The starting design is a nanobody (VHH) that sits against an ABM domain-containing protein, using its three CDR loops and part of its framework.

Target: MDTIGFIAPLLPGKTETDRVAMTSCWRGERKEAYERSRRRLGITREAVFIQPTPNGDVAVVYWEADDVGAALKGMAASDDPFDEWFRDHVREVHGVNLEDGFPPPEQVMDFRAS

Starting nanobody: QVQLQESGGGLVQAGGSLRLTCALSERLDSRYYLGWFRQPPGKEREFVASLFPSDDSTHYTDSVKGRFTISRDNAENTLYLQMNSLKTEDTAVYYCAATRLDRDPGGGYKTYWGQGTQVTVSS

Co-folded model of the target and the binder:
């Protein structure tokens, strides 16, 4: 099991667009397509937070996955209709192309209570 | 530091048209995300339209789709908003904005705003 946490700043005016989109995946009309996509990619947990900052809102994303690198590459390259919509959504609200990738963050700690 | 100046606002009857102009002090290229926002009376500033100079892709808020068109002229460093079929609910101060897409070390984008231009749509 791999984990990754990263940030994705939101473009001005796009916070509500992102909130509605993520809710539609979690509890709305995109739920089935989203769940099929994440299962196919080996993503076993995805949590998204929106953090206000003085420089605008930021999405904070956390994944648990079988292989984070493979999941990122699969998401970027997929022709699944949900994944195509998701890449377009990311470009609209974050201003980045998923196909370009990003430097992976360094994990410096991982505690689980048991 | 990019500077932006809006012009072209005014009073217009419902069903009429206006074209807003935004002059930028820098080239409108792939370093920027460009947009128009508006602040209706007594409300917060809201998104209207955006343009990505890298491929000219555009996005619009639902209430203006089919009526408003965002465009640019790179030779003149100018962003436009063509507003057709205006409605009284389009009354607002309109702002152009440019967001620098180069990563800010603080983890956010820097957005530069114009001063605003008033659009008033009468019935």
């Amino acid at each position: 099991m791999d984990t990754i946490g990263f940030i994705a700043p939101l473009l001005p005016g796009k916070t509500e667009t992102d909130r509605v989109a993520m809710t539609s995946c979690w509890r709305g009309e995109r739920k089935e397509a989203y769940e099929r996509s994440r299962r196919r990619l080996g993503i076993t947990r995805e949590a998204v937070f929106i953090q206000p900052t003085p420089n605008g809102d930021v999405a904070v994303v956390y994944w648990e996955a079988d292989d984070v690198g493979a999941a990122l590459k699969g998401m970027a390259a997929s022709d699944d209709p949900f994944d195509e919509w998701f890449r377009d959504h990311v470009r609209e609200v974050h201003g980045v192309n998923l196909e370009d990738g990003f430097p992976p963050p360094e994990q410096v700690m991982d505690f689980r209570a048991s | 530091q990019v500077q932006l100046q809006e012009s072209g606002g005014g009073l217009v009857q419902a069903g009429g048209s206006l074209r807003l102009t935004c002059a930028l002090s820098e080239r409108l290229d792939s370093r920027y995300y460009l947009g128009w926002f508006r602040q209706p009376p007594g409300k917060e500033r809201e998104f209207v339209a955006s343009l990505f100079p890298s491929d000219d892709s555009t996005h619009y808020t639902d209430s203006v789709k089919g009526r408003f068109t965002i465009s640019r002229d790179n030779a003149e460093n100018t962003l436009y908003l063509q507003m057709n079929s205006l409605k009284t609910e389009d009354t607002a101060v309109y702002y152009c904005a440019a967001t620098r897409l180069d990563r800010d070390p603080g983890g956010g984008y820097k957005t530069y705003w114009g001063q605003g231009t008033q659009v008033t749509v009468s019935s």

All structures and binding outcomes here come from computation, not from experiment. Residues are numbered sequentially along each chain, without an antibody numbering scheme.

Much of the nanobody gathers around a target loop carrying L11, P12 and G13. In CDR1, Y33 lies against L11 and P12 and hydrogen-bonds to the P12 backbone. Framework residues F37 and F47 cover the target from P12 to K14. In CDR3, T99 and T111 also meet P12, while Y109 rests on target P9 and L11 and hydrogen-bonds to the backbone of H94.

CDR2 faces a target helix. Its D55 forms a salt bridge with target R91, S57 hydrogen-bonds to the same arginine, and H59 leans on target E92. Binder F52 spans loop and helix, touching L11, R91 and G95. This design is the first baseline.

## Mutant 1

With Y33R + F52L + Y109L, predicted affinity decreases sharply. The swaps remove aromatic rings that all lie against target L11, which may leave that hydrophobic patch poorly covered. The mutant cannot be placed reliably on the target, so its new contacts are unknown.

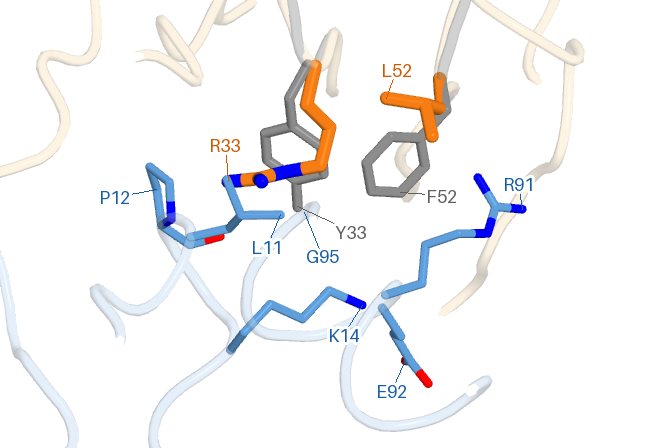
Y33R and F52L overlaid on the baseline pose near target L11, P12 and R91, with old side chains gray, new ones orange and target residues blue. Only one of the repeated predictions is pictured each time, with dashes for its possible hydrogen bonds; only those that persist from model to model count as bonds in the text.

## Mutant 2

Y33V + F52Q + Y109S is predicted to be strongly deleterious. The same rings give way to smaller or more polar side chains, and no dependable pose emerges. Valine and serine are probably too short to reproduce the tyrosines' packing around target P9, L11 and P12.

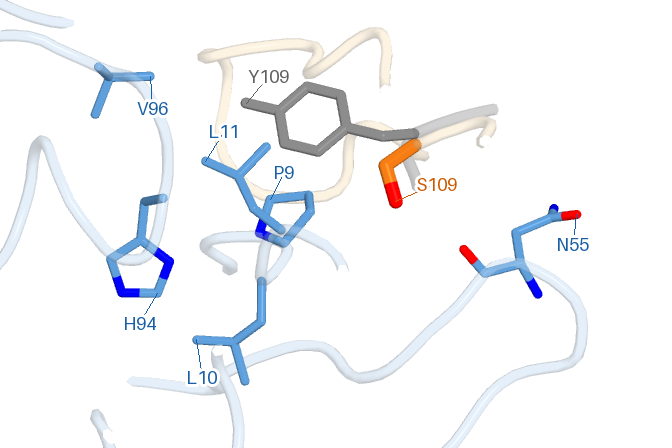
Y109S overlaid on the baseline pose beside target P9, L11 and H94.

## Mutant 3

D55W + H59K brings a large decrease in predicted affinity. Tryptophan cannot keep the salt bridge to target R91, and lysine adds positive charge nearby. Although lysine could in principle pair with target E92, the binding mode is too uncertain to show this.

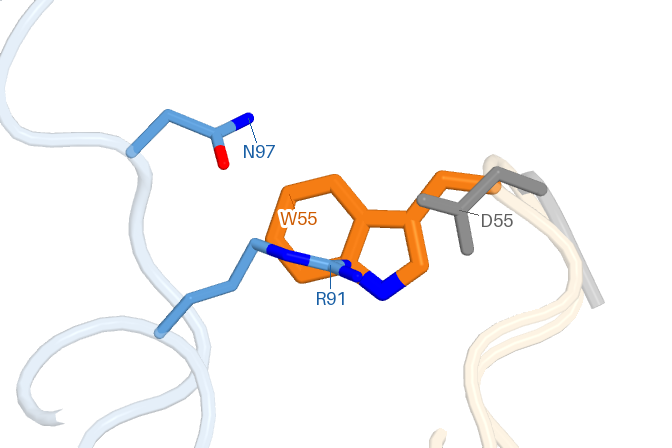
D55W overlaid on the baseline pose near target R91 and N97.

## Mutant 4

For H59Y + G107I + T111N, predicted affinity decreases, though less steeply. In the baseline, H59 meets target E92, T111 meets P12, and G107 grazes I7, P9 and V58. Added bulk or polarity may disturb this fit, but without a trustworthy pose no swap can be singled out.

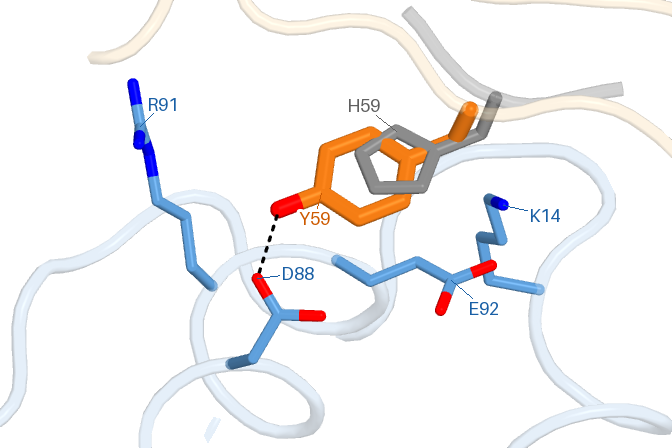
H59Y among target K14, D88, R91 and E92.

## Mutant 5

Y33F + L101F is predicted to be highly deleterious. Binder position 33 loses its hydroxyl, the likely partner of the target P12 backbone, while position 101 gains a ring where leucine only brushes target L11 and G95. Either the lost bond or crowding could matter, and the mutant's placement is unresolved.

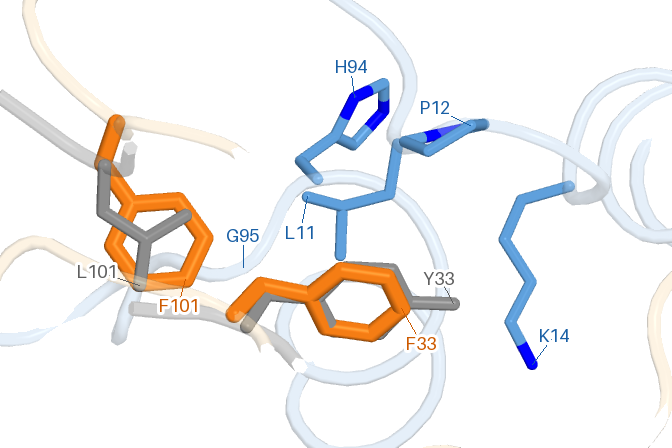
Y33F and L101F near target L11, P12 and G95.

## Mutant 6

Predicted affinity decreases greatly with Y33V + F52Y, and no clear pose results. Binder position 52 stays aromatic, so suspicion falls on the lost ring over target L11 and P12. The new hydroxyl at 52 could also fit badly.

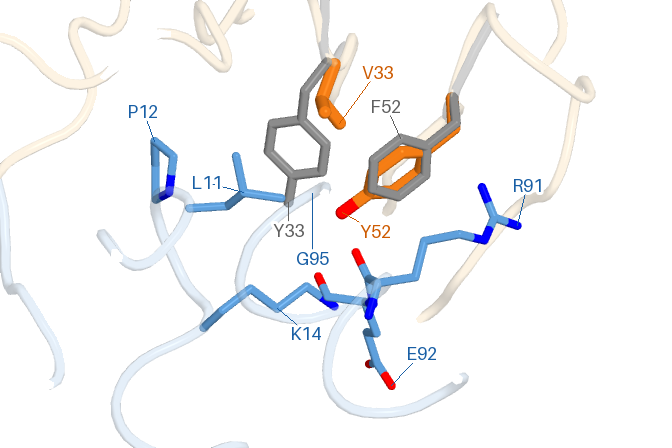
Y33V and F52Y overlaid on the baseline pose near target L11, P12 and R91.

## Mutant 7

T99K + Y109N is predicted to be strongly deleterious. A long, charged lysine replaces the threonine against nonpolar target P12, and asparagine replaces the ring over P9 and L11. Both plausibly weaken packing on this stretch, though there is no reliable structure to confirm it.

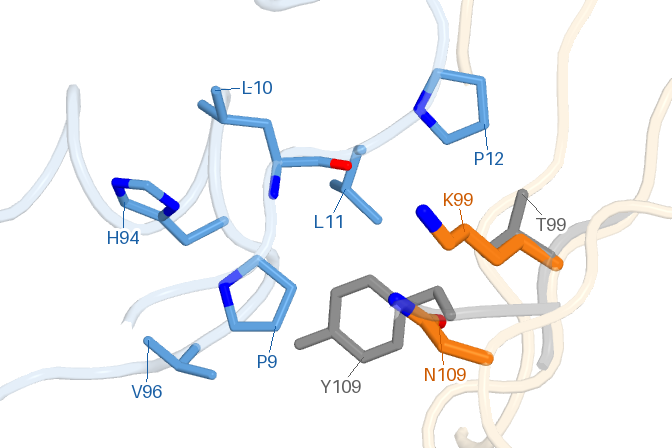
T99K and Y109N overlaid on the baseline pose beside target P9, L11, P12 and H94.

## Mutant 8

With S50L + S54I + G107A, predicted affinity decreases steeply. The original small residues barely reach the target: S50 at K14, S54 at R91 and G107 around I7. Hydrophobic replacements for the serines may suit those charged neighbours poorly, but the pose is uncertain and the old contacts explain little.

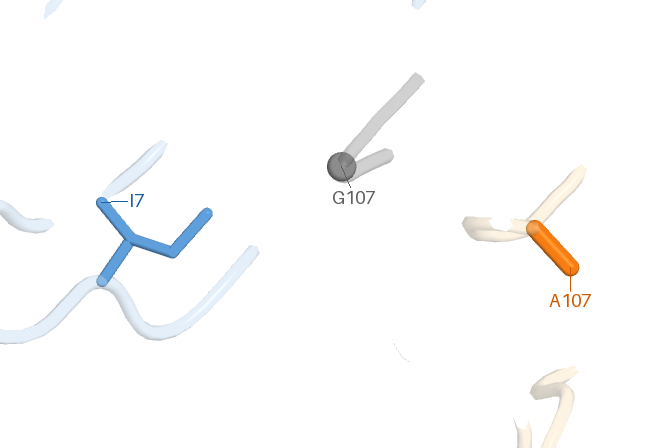
G107A overlaid on the baseline pose next to target I7.

## Mutant 9

Y33D + R103G causes a large drop in predicted affinity and leaves no settled pose. Aspartate seems a poor substitute for a ring against nonpolar target L11 and P12. Binder R103 only skims target I7, although a glycine there might loosen CDR3.

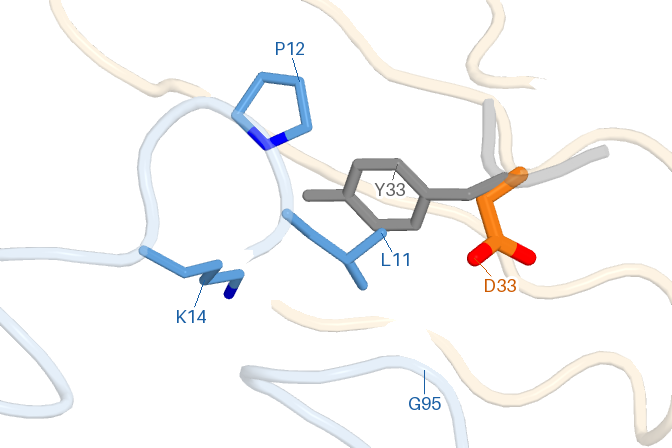
Y33D overlaid on the baseline pose near target L11, P12 and K14.

## Mutant 10

F52E + H59R is predicted to be severely deleterious. The charges look complementary, with glutamate near target R91 and arginine near target E92, yet the mutant finds no convincing placement. Exposed ion pairs often gain little over solvation by water, and may not repay the loss of F52's packing.

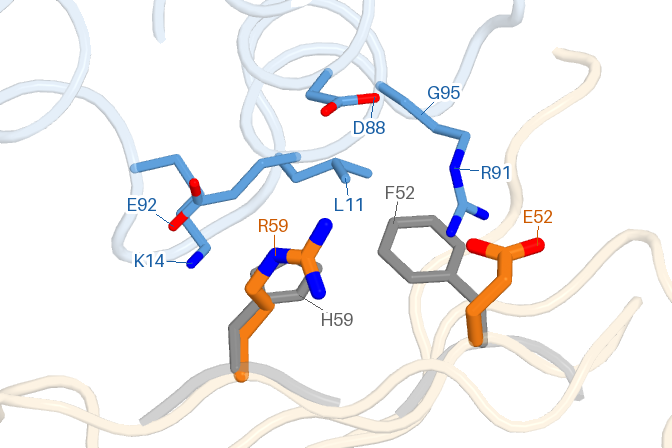
F52E and H59R overlaid on the baseline pose near target L11, R91 and E92.

## Mutant 11

With Y33W + G106F, predicted affinity increases. Tryptophan keeps the packing against target L11 and P12 without the backbone hydrogen bond, so that bond is dispensable in this setting. F106 reaches target I7 from a position that had no lasting contact. Broader hydrophobic coverage is a likely explanation, though the two contributions cannot be separated. Both swaps enter the baseline.

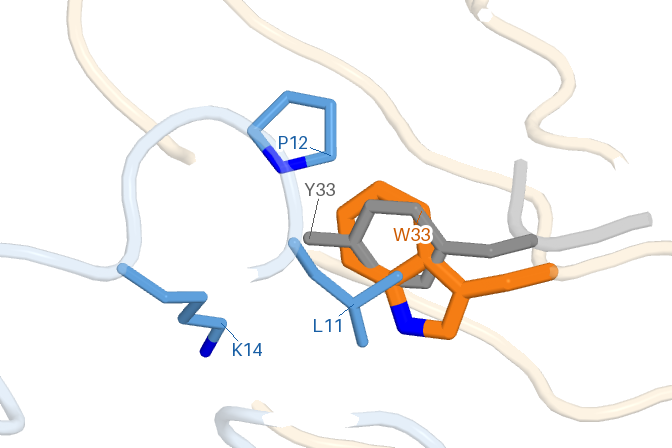
Y33W beside target L11, P12 and K14.

## Mutant 12

L28I + G108F + Y109N is predicted to be beneficial. Where glycine only grazed target P9, F108 now lies against P9, N55 and V58. N109 gives up the tyrosine's packing and hydrogen bond, keeping faint contact with target L11 and H94. Binder position 28 makes no steady contact before or after.

Elsewhere in CDR3, P105 gains contact with target V96, and F106 with target F6. Y109N also appears in mutant 7, so its cost may depend on its company: here the new packing could compensate for it. All three swaps are carried forward.

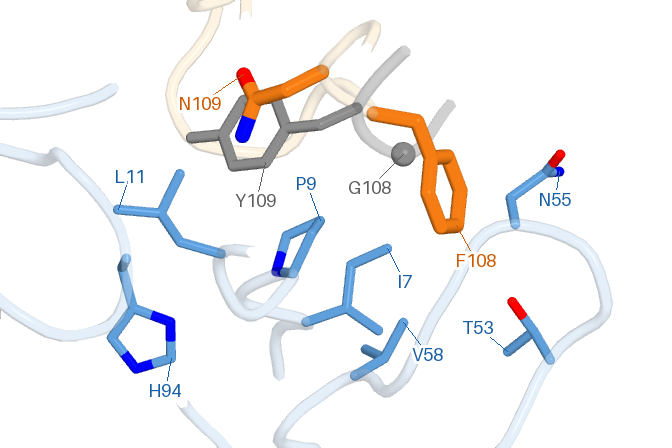
G108F and Y109N near target P9, L11, N55, V58 and H94.

## Mutant 13

Predicted affinity increases with P53V + G107R. Direct contacts do not explain why, since binder position 53 stays off the target and R107, like the glycine, just brushes target P9. Neighbouring F108, however, extends its packing to target T53 and G56, which suggests an indirect effect on loop shape. This mutant becomes the baseline.

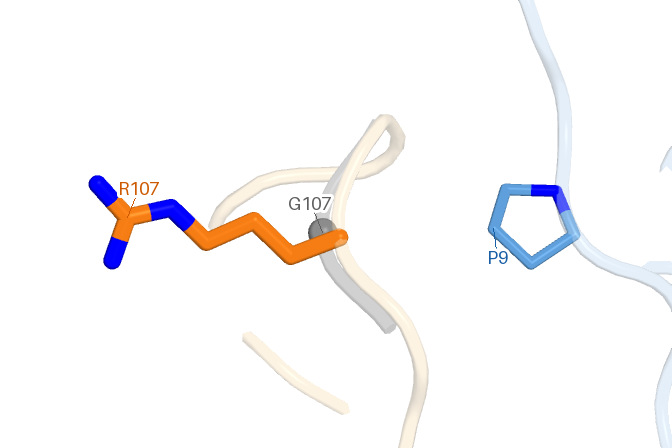
G107R next to target P9.

## Mutant 14

F52E + P105L is predicted to be strongly deleterious. E52 hardly reaches target R91 and G95, where the phenyl ring sat, and binder position 105 shifts from target V96 to P103. Binder R103 gains hydrogen bonds to the target backbone at G95 and N97, and F106 trades target I7 for A8.

Meanwhile, S57 loses its bond to target R91, and W33 its contact with target K14. As in mutant 10, glutamate seems unable to replace the ring, although neither mutant tests it alone.

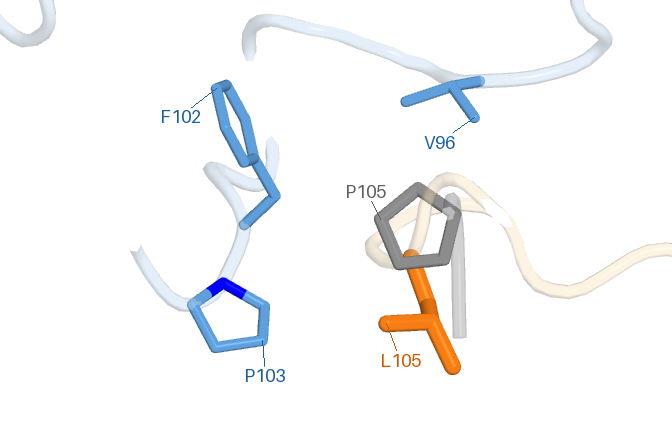
P105L near target V96, F102 and P103.

## Mutant 15

With F52V + D55H + S57K, predicted affinity decreases sharply. V52 still meets target R91 but no longer G95. H55 packs and hydrogen-bonds with target R91 and N97 in place of the salt bridge. K57 gives up the bond to R91 and only skims target D88.

Binder S54 also loses a bond to R91, and F108 slips off target G56. New contacts from H59 to target D88 and from T99 to target L11 apparently cannot offset the disrupted network around the arginine.

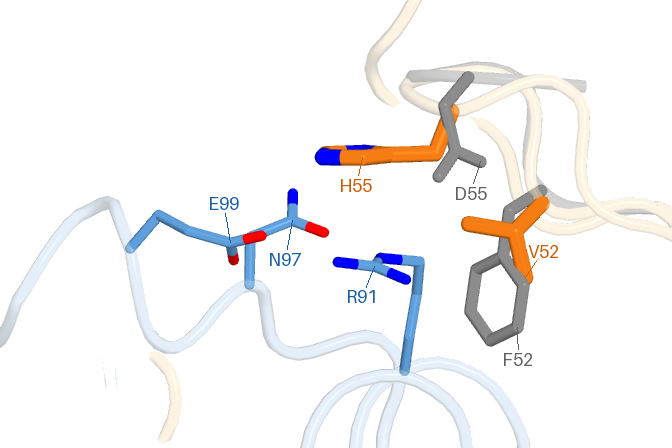
F52V and D55H near target R91, N97 and E99, with the baseline overlaid on the mutant's pose.

## Mutant 16

D55T + R107N + F108L is predicted to be highly deleterious. Threonine removes the charge paired with target R91, and leucine offers less surface to the patch formed by target P9, T53, N55, G56 and V58. Both losses probably count, but the new contacts cannot be read with confidence.

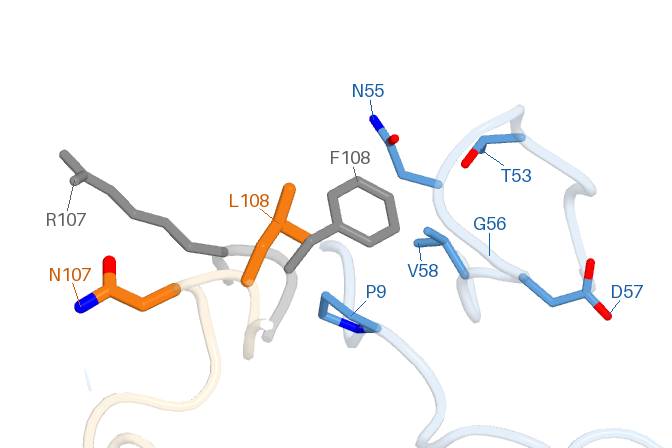
R107N and F108L near target P9, T53, N55 and V58.

## The final design

The best design is mutant 13, which carries L28I + Y33W + P53V + G106F + G107R + G108F + Y109N. Its predicted affinity is far above that of the start, and its interface is modelled with confidence.

Final nanobody: QVQLQESGGGLVQAGGSLRLTCALSERIDSRYWLGWFRQPPGKEREFVASLFVSDDSTHYTDSVKGRFTISRDNAENTLYLQMNSLKTEDTAVYYCAATRLDRDPFRFNKTYWGQGTQVTVSS

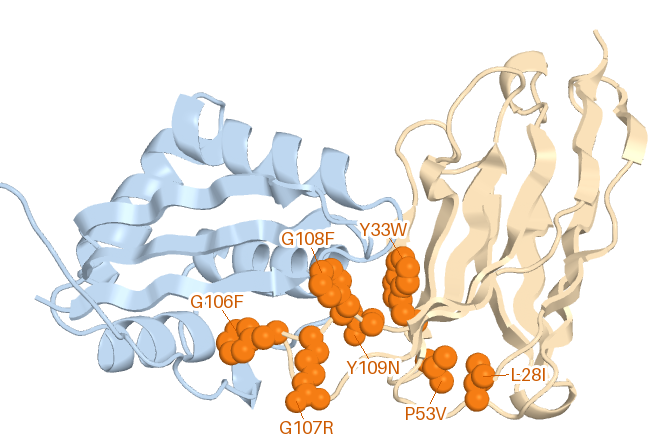
The whole final complex, with the target pale blue, the binder pale orange and side chains that differ from the start as orange spheres.

## What this target wants

The predictions favor aromatic coverage of the target's nonpolar surfaces. Binder W33 covers target L11, P12 and K14, while F37, T111 and W113 surround P12, and F47 meets G13 and K14. In CDR3, F106 contacts target F6, I7, F102 and P103, and P105 rests on target V96. Binder F108 lies on target P9 and the stretch from T53 to V58.

Around target R91, they favor a phenyl ring at binder position 52, a negative charge at 55 and small hydrogen-bonding side chains at 54 and 57, with H59 alongside on target E92.

The swaps to avoid appear to be small or charged residues at binder position 33, loss of the rings at 52 or 108, and loss of the D55 salt bridge. Y109 is given up with a predicted gain only when a ring arrives at 108. Because every mutant combines swaps, these preferences are inferred from patterns across mutants and not from isolated tests.